# Reading a nanobody's interface with a phytanoyl-CoA dioxygenase

The surface this nanobody covered on a Spongiibacter phytanoyl-CoA dioxygenase was a patchwork of helices, strands and loops, mixing aromatic and aliphatic side chains with polar groups and exposed backbone.

Target sequence: MVEVHQTVNPEYERDGYLRVAGALSSTEIAQLNTLLSAYYSAWIETNEEAFRLGAINAAYLTAPDLLSPSQRETLFQFLGSPTLMAQVNAVFDSAPCFMNTQLFFDPADPAQANYWHRDPQYHLDECQQRAALTGPEVVHFRIATKHESGIELVPGSHRRWDTPQQWSVRMGLAGRQPADDLPGSERIALEPGDLLIFSANMLHRGLYGGQRLALDVLFCDPDPSLLEFLSRHCLPGPEAIAKMDMPSAFLNTLALMADNHN

Starting nanobody: EVQLVESGGGVVQPGGSLRLSCAASGSGLILINAAWYRQAPGKQRELVALIRYYGKTKSADSVKGRFTISRVNAKDTVYLQMNSLRPEDTALYYCYMLFKGIDAFPSYWGQGTLVTVSS

Predicted structure:
């Protein structure tokens, strides 16, 4: 038998995203919807002002704060499930690390604008953002539990720097604004149970509507430069790991942190 | 570690004007949206005005046309220009700022600045 090395899905490598229709079973959708609805309600109760002022996501769902211990356990079992991990392994040619979780919902104000961005712009300067296009991978695995308009993105932009128009839009320069339309974009709507995989380097923006409730799981290359975005209190303990079918991404995160004394 | 510092409050006659300011320090993050709230004695805190990342604003009906919120992104600073002040505008005014971090939207309150409109 010829051994085959793990390779990145060719469509993902070319386009920087991949939509997997019906990735989850109806049972998985129902379980996640129940869990995420409970988290959302608890988050709104304690973050009402941030929500009213424009927050469209919560983060760190696996931290031991808003979910009960049993809900947290259920979420860990999903994060280590074959359903999710088969898709993670299809787009990493490294030993992927679990990074964090986010929950996306609609803004309180339906008139709130969608903004074009690359995720690294929130912590990196222009030179560093250019370097990030060939740096360690950070990949979103976004799971819709309800119908949503989804994400608008520019295919291939995960490995191609901005055109002058793209730069002017996302940076708000030369009379442009980050809510302005970009040419060559694609709108990726999602149905309950769909999975959207996309690079954090991608030019993208969220689309509002449909009362979205989406789990977004981030995985990354096992690179020490990403340690500051990993959080010990969001990681499973030994008992949760033992219950997972495919715990490798969590084990990789723990190993990366241990090797770097975190 | 992020601190919001309000200033510009004080005592003013009806019909007068004040300009409040709120500056963030120590954030290192991108200021997304900001708002002014107020709380009069014995009342609940209420939104006065908000300003979004690109300068779009929204104001409470009670202050519309009299109060103007503005921002200077390079300084992470937000202002509230208050004109045609009335005794019912007397309150403790709070700044509230929403930032974008890599994963989340951290937010912070100022400690408040007192505005007294005395007749």
């Amino acid at each position: 038998m010829v051994e085959v090395h793990q390779t990145v899905n060719p469509e993902y490598e070319r386009d920087g995203y991949l939509r997997v229709a019906g990735a989850l079973s109806s049972t998985e959708i129902a379980q996640l919807n129940t869990l995420l609805s409970a988290y959302y309600s608890a988050w709104i109760e304690t973050n009402e002002e941030a929500f009213r002022l424009g927050a469209i996501n919560a983060a760190y769902l696996t931290a031991p704060d808003l979910l009960s211990p049993s809900q947290r356990e259920t979420l860990f079992q999903f994060l280590g499930s074959p359903t999710l991990m088969a898709q993670v392994n299809a787009v990493f040619d490294s030993a992927p690390c679990f990074m964090n979780t986010q929950l996306f919902f609609d803004p309180a104000d339906p008139a709130q604008a969608n903004y074009w961005h690359r995720d690294p712009q929130y912590h990196l300067d222009e030179c560093q953002q250019r370097a990030a296009l060939t740096g360690p991978e950070v990949v979103h695995f976004r799971i819709a539990t309800k119908h949503e308009s989804g994400i608008e993105l520019v295919p291939g932009s995960h490995r191609r720097w901005d055109t002058p128009q793209q730069w002017s839009v996302r940076m708000g320069l030369a009379g442009r604004q980050p809510a302005d339309d970009l040419p060559g974009s694609e709108r990726i709507a999602l149905e309950p149970g769909d999975l959207l995989i996309f690079s954090a380097n991608m030019l993208h923006r969220g689309l509002y509507g449909g009362q979205r409730l989406a789990l977004d799981v981030l995985f990354c290359d096992p690179d020490p430069s990403l340690l500051e975005f990993l959080s010990r209190h969001c990681l499973p303990g030994p008992e949760a790991i033992a219950k997972m079918d495919m715990p490798s991404a969590f084990l990789n995160t723990l190993a990366l942190m241990a090797d770097n004394h975190n | 570690e992020v601190q919001l510092v309000e200033s510009g409050g004080g005592v003013v006659q009806p019909g007068g004007s004040l300009r409040l300011s709120c500056a963030a320090s120590g954030s290192g993050l991108i200021l997304i949206n900001a708002a002014w709230y107020r709380q009069a004695p014995g009342k609940q805190r209420e939104l006065v005005a908000l300003i979004r990342y690109y300068g779009k604003t929204k104001s409470a009906d009670s202050v519309k046309g009299r109060f103007t919120i503005s921002r200077v992104n390079a300084k992470d600073t937000v202002y509230l220009q208050m004109n045609s002040l009335r005794p019912e505008d007397t309150a403790l005014y709070y700044c509230y700022m929403l930032f974008k971090g890599i994963d989340a939207f951290p937010s912070y309150w100022g400690q408040g600045t007192l505005v007294t409109v005395s007749s």

Every structure and every change in binding here came from computation, not experiment. Residues are numbered sequentially along each chain, with no antibody scheme. Each trial mutated the best design so far, initially the starting nanobody, and was compared with it.

## 1. Positions 30 and 101

Lysine in place of Ile30, with leucine in place of Gly101, was predicted to weaken binding. Lys30 still lay against the target's Tyr122, and Leu101 reached its Phe229. However, the binder's Asp103 lost hydrogen bonds to the target's Asn57 and Tyr60, which may have outweighed the new packing.

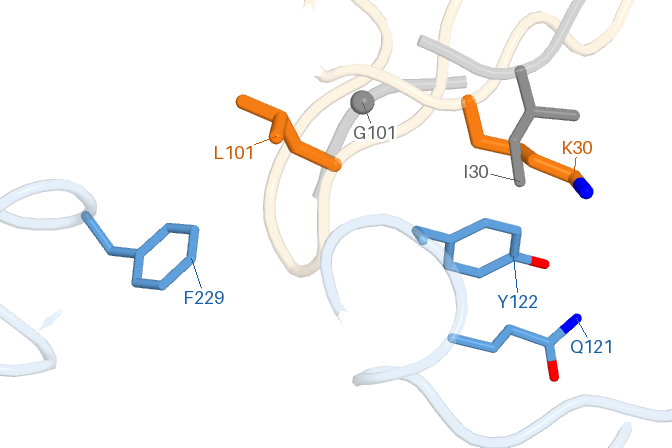
Lys30 and Leu101 near the target's Gln121, Tyr122 and Phe229, with old side chains gray, new ones orange and target residues blue. The close-ups each come from a single predicted structure, whose polar contacts are dashed; a bond that most other predictions lack is treated as absent in the text.

## 2. Positions 96 and 98

With phenylalanine in place of Tyr96 and valine in place of Leu98, the nanobody was far less likely to bind, by the model. Both original CDR3 residues had rested on the target's Ala50 and Leu53, and Tyr96 had hydrogen-bonded to that alanine's backbone. The mutations removed a hydroxyl and shortened a side chain, and no reliable complex emerged.

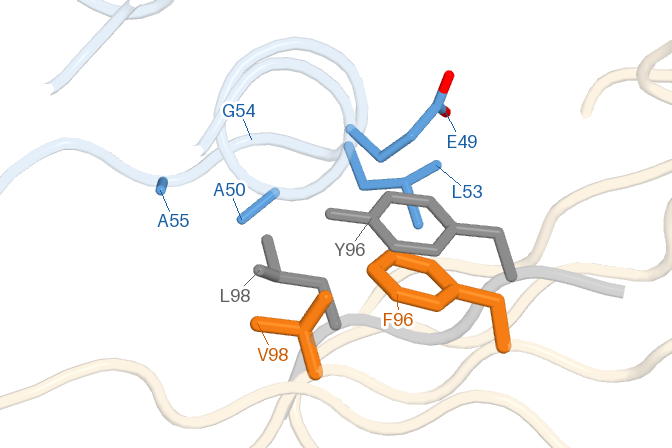
Phe96 and Val98 with the target's Glu49, Ala50, Leu53, Gly54 and Ala55.

## 3. Position 31

Phenylalanine in place of Leu31 weakened predicted binding. Neither CDR1 side chain touched the target consistently. The binder's Ala35 lost contact with the target's Leu53, but the contacts offered no clear explanation.

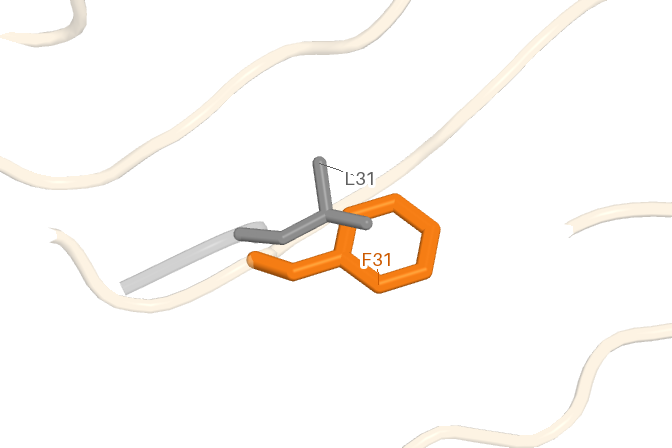
Phe31 in place of leucine, with no target residue close enough to draw.

## 4. Positions 96 and 98

Lysine in place of Tyr96 and isoleucine in place of Leu98 were predicted to weaken binding sharply. The model found no convincing placement. A charge beside the target's Leu53 or a differently branched side chain could each have spoiled the fit.

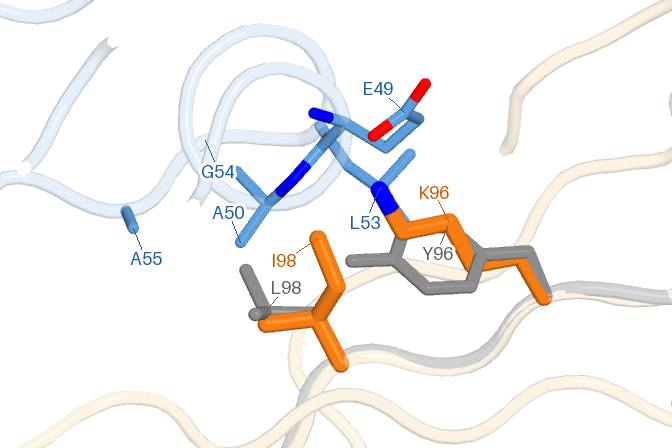
Lys96 and Ile98, laid onto the earlier design's pose, with the target's Glu49, Ala50, Leu53, Gly54 and Ala55.

## 5. Position 98

Methionine in place of Leu98, alone, made binding much less likely, by the model. Leucine had nestled against the target's Ala50, Leu53, Gly54 and Ala55, whereas the variant had no dependable pose. Since methionine is also hydrophobic, leucine's compact, forked shape probably mattered.

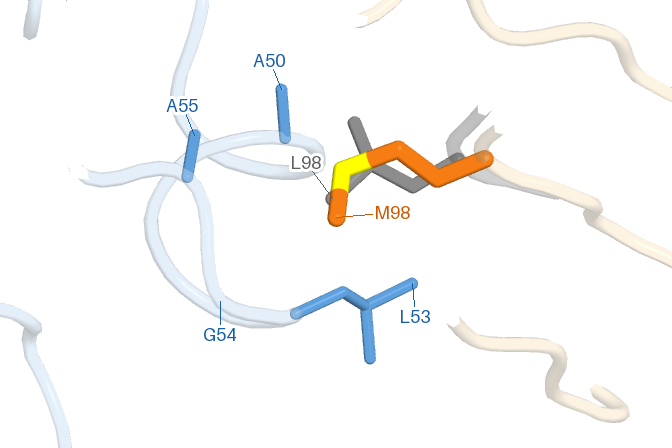
Met98 with the target's Ala50, Leu53, Gly54 and Ala55.

## 6. Positions 33 and 98

Predicted binding fell steeply with glutamate in place of Asn33 and alanine in place of Leu98. The complex became uncertain. Asn33 had hydrogen-bonded to the backbone of the target's Leu53, and glutamate lacks asparagine's donor group. Alanine, meanwhile, could fill little of leucine's space.

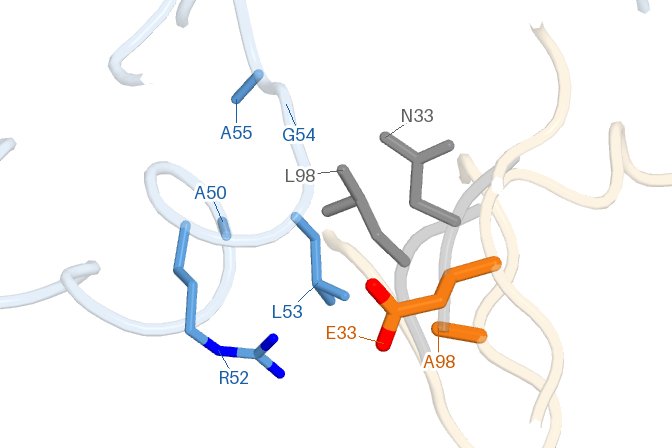
Glu33 and Ala98 with the target's Ala50, Arg52, Leu53, Gly54 and Ala55.

## 7. Position 98

Aspartate in place of Leu98 was predicted to weaken binding greatly. No trustworthy pose remained. Aspartate is forked like leucine, but burying its charge against this nonpolar target patch would probably be costly.

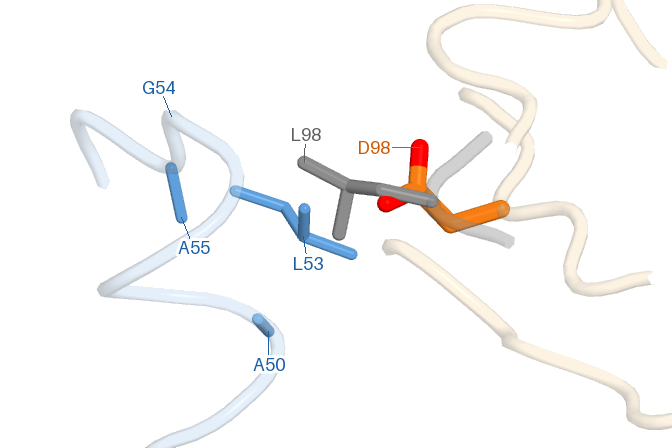
Asp98 with the target's Ala50, Leu53, Gly54 and Ala55.

## 8. Position 50

Arginine in place of Leu50 left the nanobody less likely to bind, by the model. This CDR2 position kept its contact with the target's Leu53 and added a salt bridge to its Asp109. The binder's Arg52 already paired with that aspartate, so another positive charge may have offered little for the cost of shedding water.

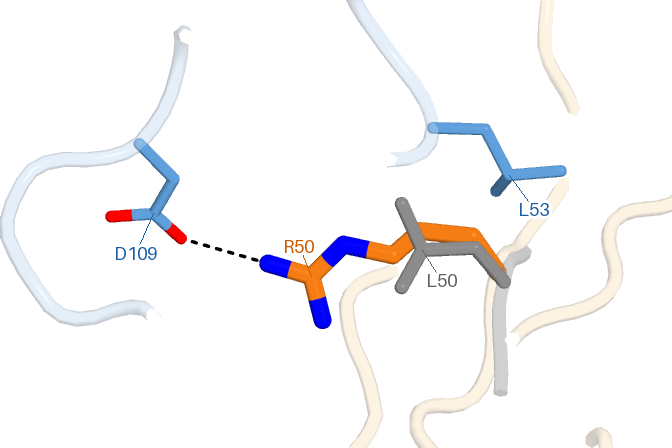
Arg50 with the target's Leu53 and Asp109.

## 9. Positions 102 and 103

Phenylalanine in place of Ile102 and leucine in place of Asp103 were predicted to strengthen binding. Phe102 kept isoleucine's contacts with the target's His123 and Phe229 and added Met99 and Asp119. Leu103 traded aspartate's hydrogen bonds to the target's Tyr60, Asn100 and Gln102 for packing, while its backbone still bonded to Asn57.

This region seemed to welcome hydrophobic bulk despite its polar groups, though neither mutation was tried alone. The pair was carried forward.

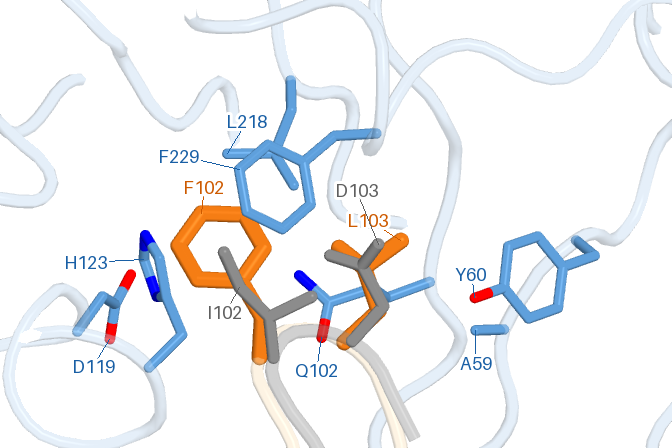
Phe102 and Leu103 among the target's Tyr60, Gln102, Asp119, His123 and Phe229.

## 10. Position 30

Lysine in place of Ile30, now alone, left predicted binding about the same and was not kept. Isoleucine had leaned on the target's Tyr122, while lysine only grazed Gln121, Tyr122 and Arg170. That packing appeared dispensable in this design.

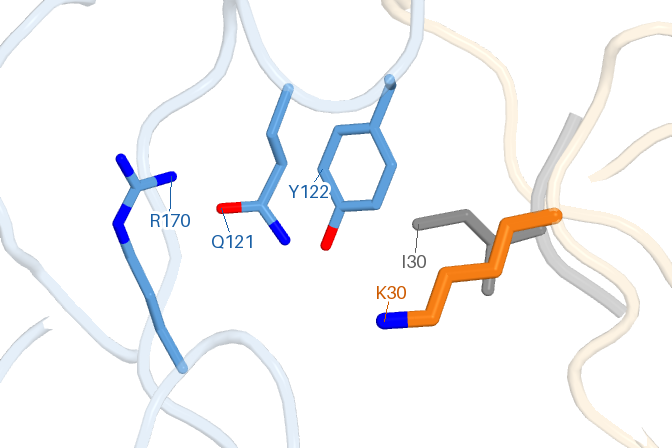
Lys30 near the target's Gln121, Tyr122 and Arg170.

## 11. Positions 54, 96, 98 and 105

Histidine in place of both Tyr54 and Tyr96, valine in place of Leu98 and tyrosine in place of Phe105 made binding far less likely, by the model. No credible complex formed. Tyr54 had touched the target's Tyr115 and its loop around Pro178, and Phe105 had covered target residues Ala55 to Asn57. Losing Leu98 was a plausible cause, but could not be singled out.

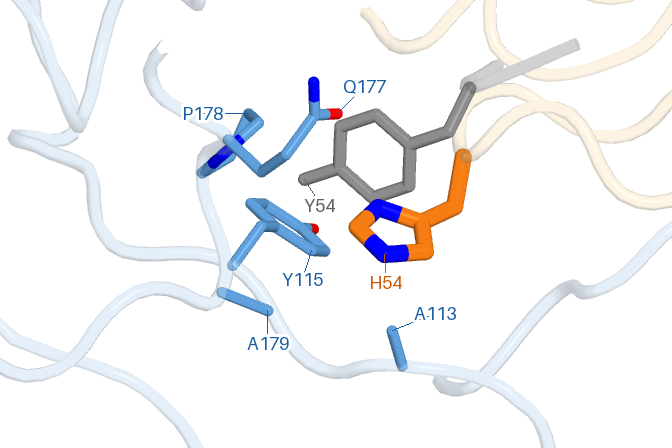
His54 with the target's Ala113, Tyr115, Gln177, Pro178 and Ala179.

## 12. Position 52

Tyrosine in place of Arg52 made little difference to predicted binding. The salt bridge to the target's Asp109 became a hydrogen bond, and the binder's Lys58 took up a salt bridge there, perhaps compensating. The best design so far stayed unchanged.

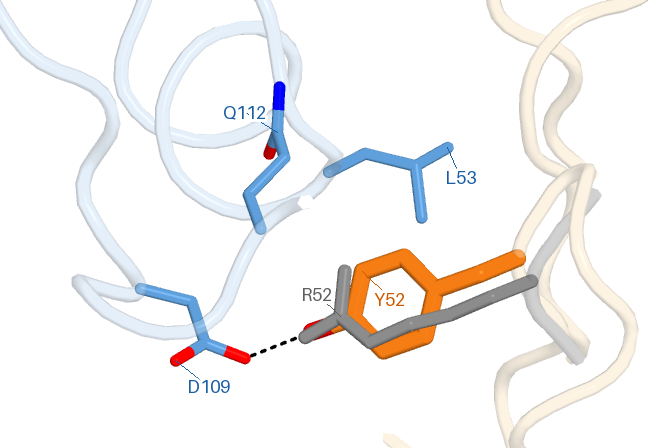
Tyr52 with the target's Leu53, Asp109 and Gln112.

## 13. Positions 52, 100, 101 and 104

With tyrosine in place of Arg52, arginine in place of Lys100, leucine in place of Gly101 and glycine in place of Ala104, the nanobody was more likely to bind, by the model. Tyr52 hydrogen-bonded to the target's Asp109 and lay against its Gln112. Arg100 retained contact with the target's Tyr122 and added a hydrogen bond to its Tyr115. Leu101 and Gly104 only brushed the surface.

The binder's Tyr53 and Tyr54 also gained hydrogen bonds to the target backbone at Asn114 and Ala113, respectively. Tyr52 alone had been neutral, so the gain presumably needed some of its companions. All four were kept.

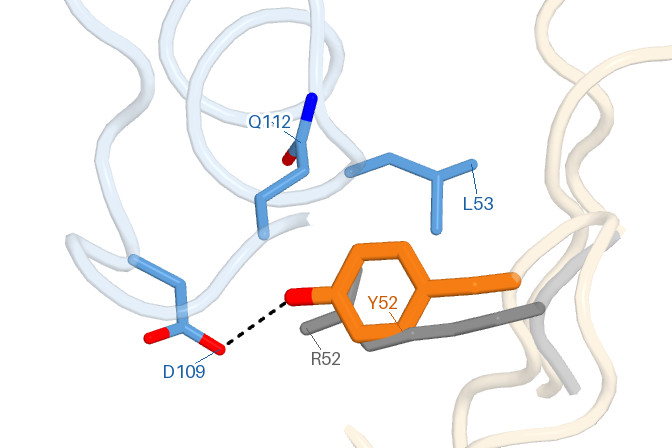
Tyr52 with the target's Leu53, Asp109 and Gln112.

## 14. Positions 28, 53, 98 and 102

Isoleucine in place of Gly28, glutamine in place of Tyr53, valine in place of Leu98 and leucine in place of Phe102 were predicted to weaken binding severely. Neither Ile28 nor Gln53 held a lasting contact, and Val98 reached only the target's Leu53. Leu102 lost the target's Met99, Val138 and Leu218, which phenylalanine had by now been touching. Smaller side chains probably left several sites underfilled.

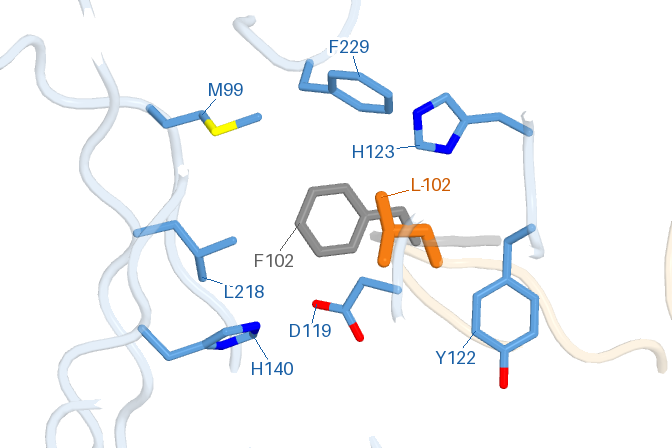
Leu102 among the target's Met99, Asp119, Tyr122, Leu218 and Phe229.

## 15. Positions 50, 53, 104 and 105

Predicted binding held roughly level with glutamine in place of Leu50, valine in place of Tyr53, threonine in place of Gly104 and serine in place of Phe105. Gln50 added a hydrogen bond to the backbone of the target's Leu53, Thr104 met its Tyr60, and Ser105 exchanged broad packing for a hydrogen bond to its Asn57. Val53 kept the target's Tyr115 but lost Asn114 and Pro178. Gains and losses may have cancelled, and none of the mutations was kept.

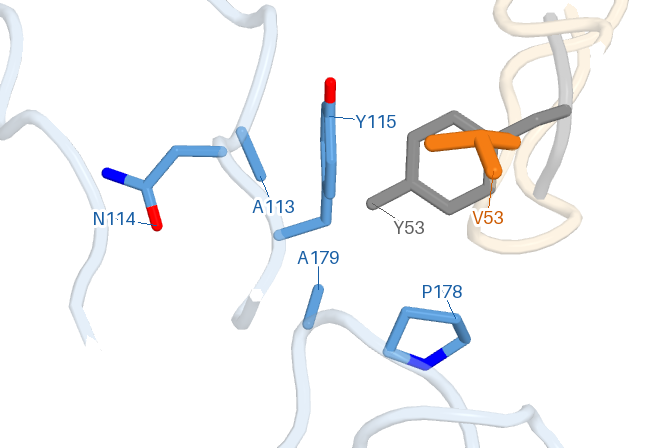
Val53 near the target's Ala113, Asn114, Tyr115, Pro178 and Ala179.

## 16. Position 32

Phenylalanine in place of Ile32 was predicted to strengthen binding. Isoleucine had made no consistent contact, but the larger CDR1 ring reached the target's Gly54 and Tyr115, plausibly filling spare room between two loops. The binder's Arg100 also settled against that tyrosine. This mutation was retained.

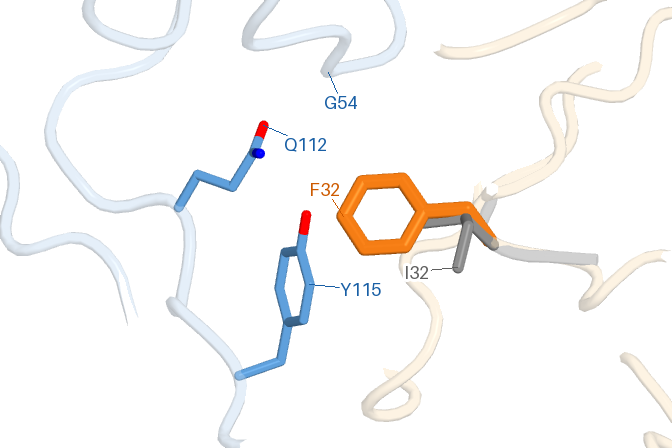
Phe32 with the target's Gly54, Gln112 and Tyr115.

## What this target wants

The best design overall carried Phe32, Tyr52, Arg100, Leu101, Phe102, Leu103 and Gly104. By the model, it was far more likely to bind than the starting nanobody, and its interface was confidently predicted.

Final nanobody: EVQLVESGGGVVQPGGSLRLSCAASGSGLILFNAAWYRQAPGKQRELVALIYYYGKTKSADSVKGRFTISRVNAKDTVYLQMNSLRPEDTALYYCYMLFRLFLGFPSYWGQGTLVTVSS

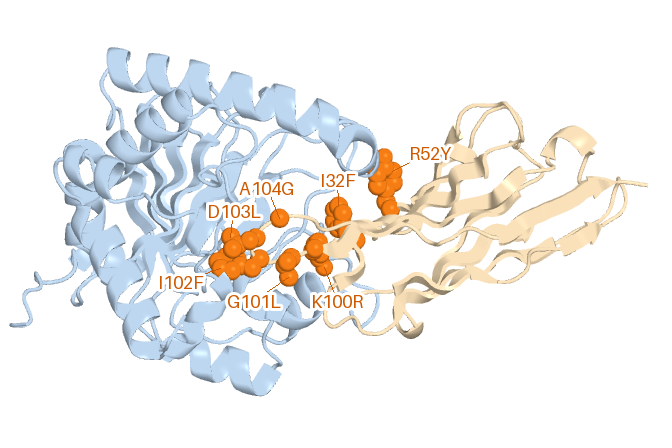
The final complex, with the target pale blue, the binder pale orange and mutated side chains as orange spheres.

The predictions favored leucine at binder position 98, against the target's Ala50, Leu53, Gly54 and Ala55. Every design without it fared far worse. Beside it, Tyr96 and Asn33 supplied hydrogen bonds to the target backbone, though neither was mutated alone.

They also favored hydrophobic bulk at binder positions 102 and 103, near the target's Phe229 and Tyr60, and an aromatic ring at 32, against its Tyr115. Tyr52 and Arg100 suited the target's Asp109 and Tyr115 as part of a combination. Position 30 tolerated lysine, and the rings at 53 and 105 could be replaced when other mutations came along.

The changes to avoid, by these predictions, were phenylalanine at 31, arginine at 50 despite its salt bridge, and above all any departure from Leu98.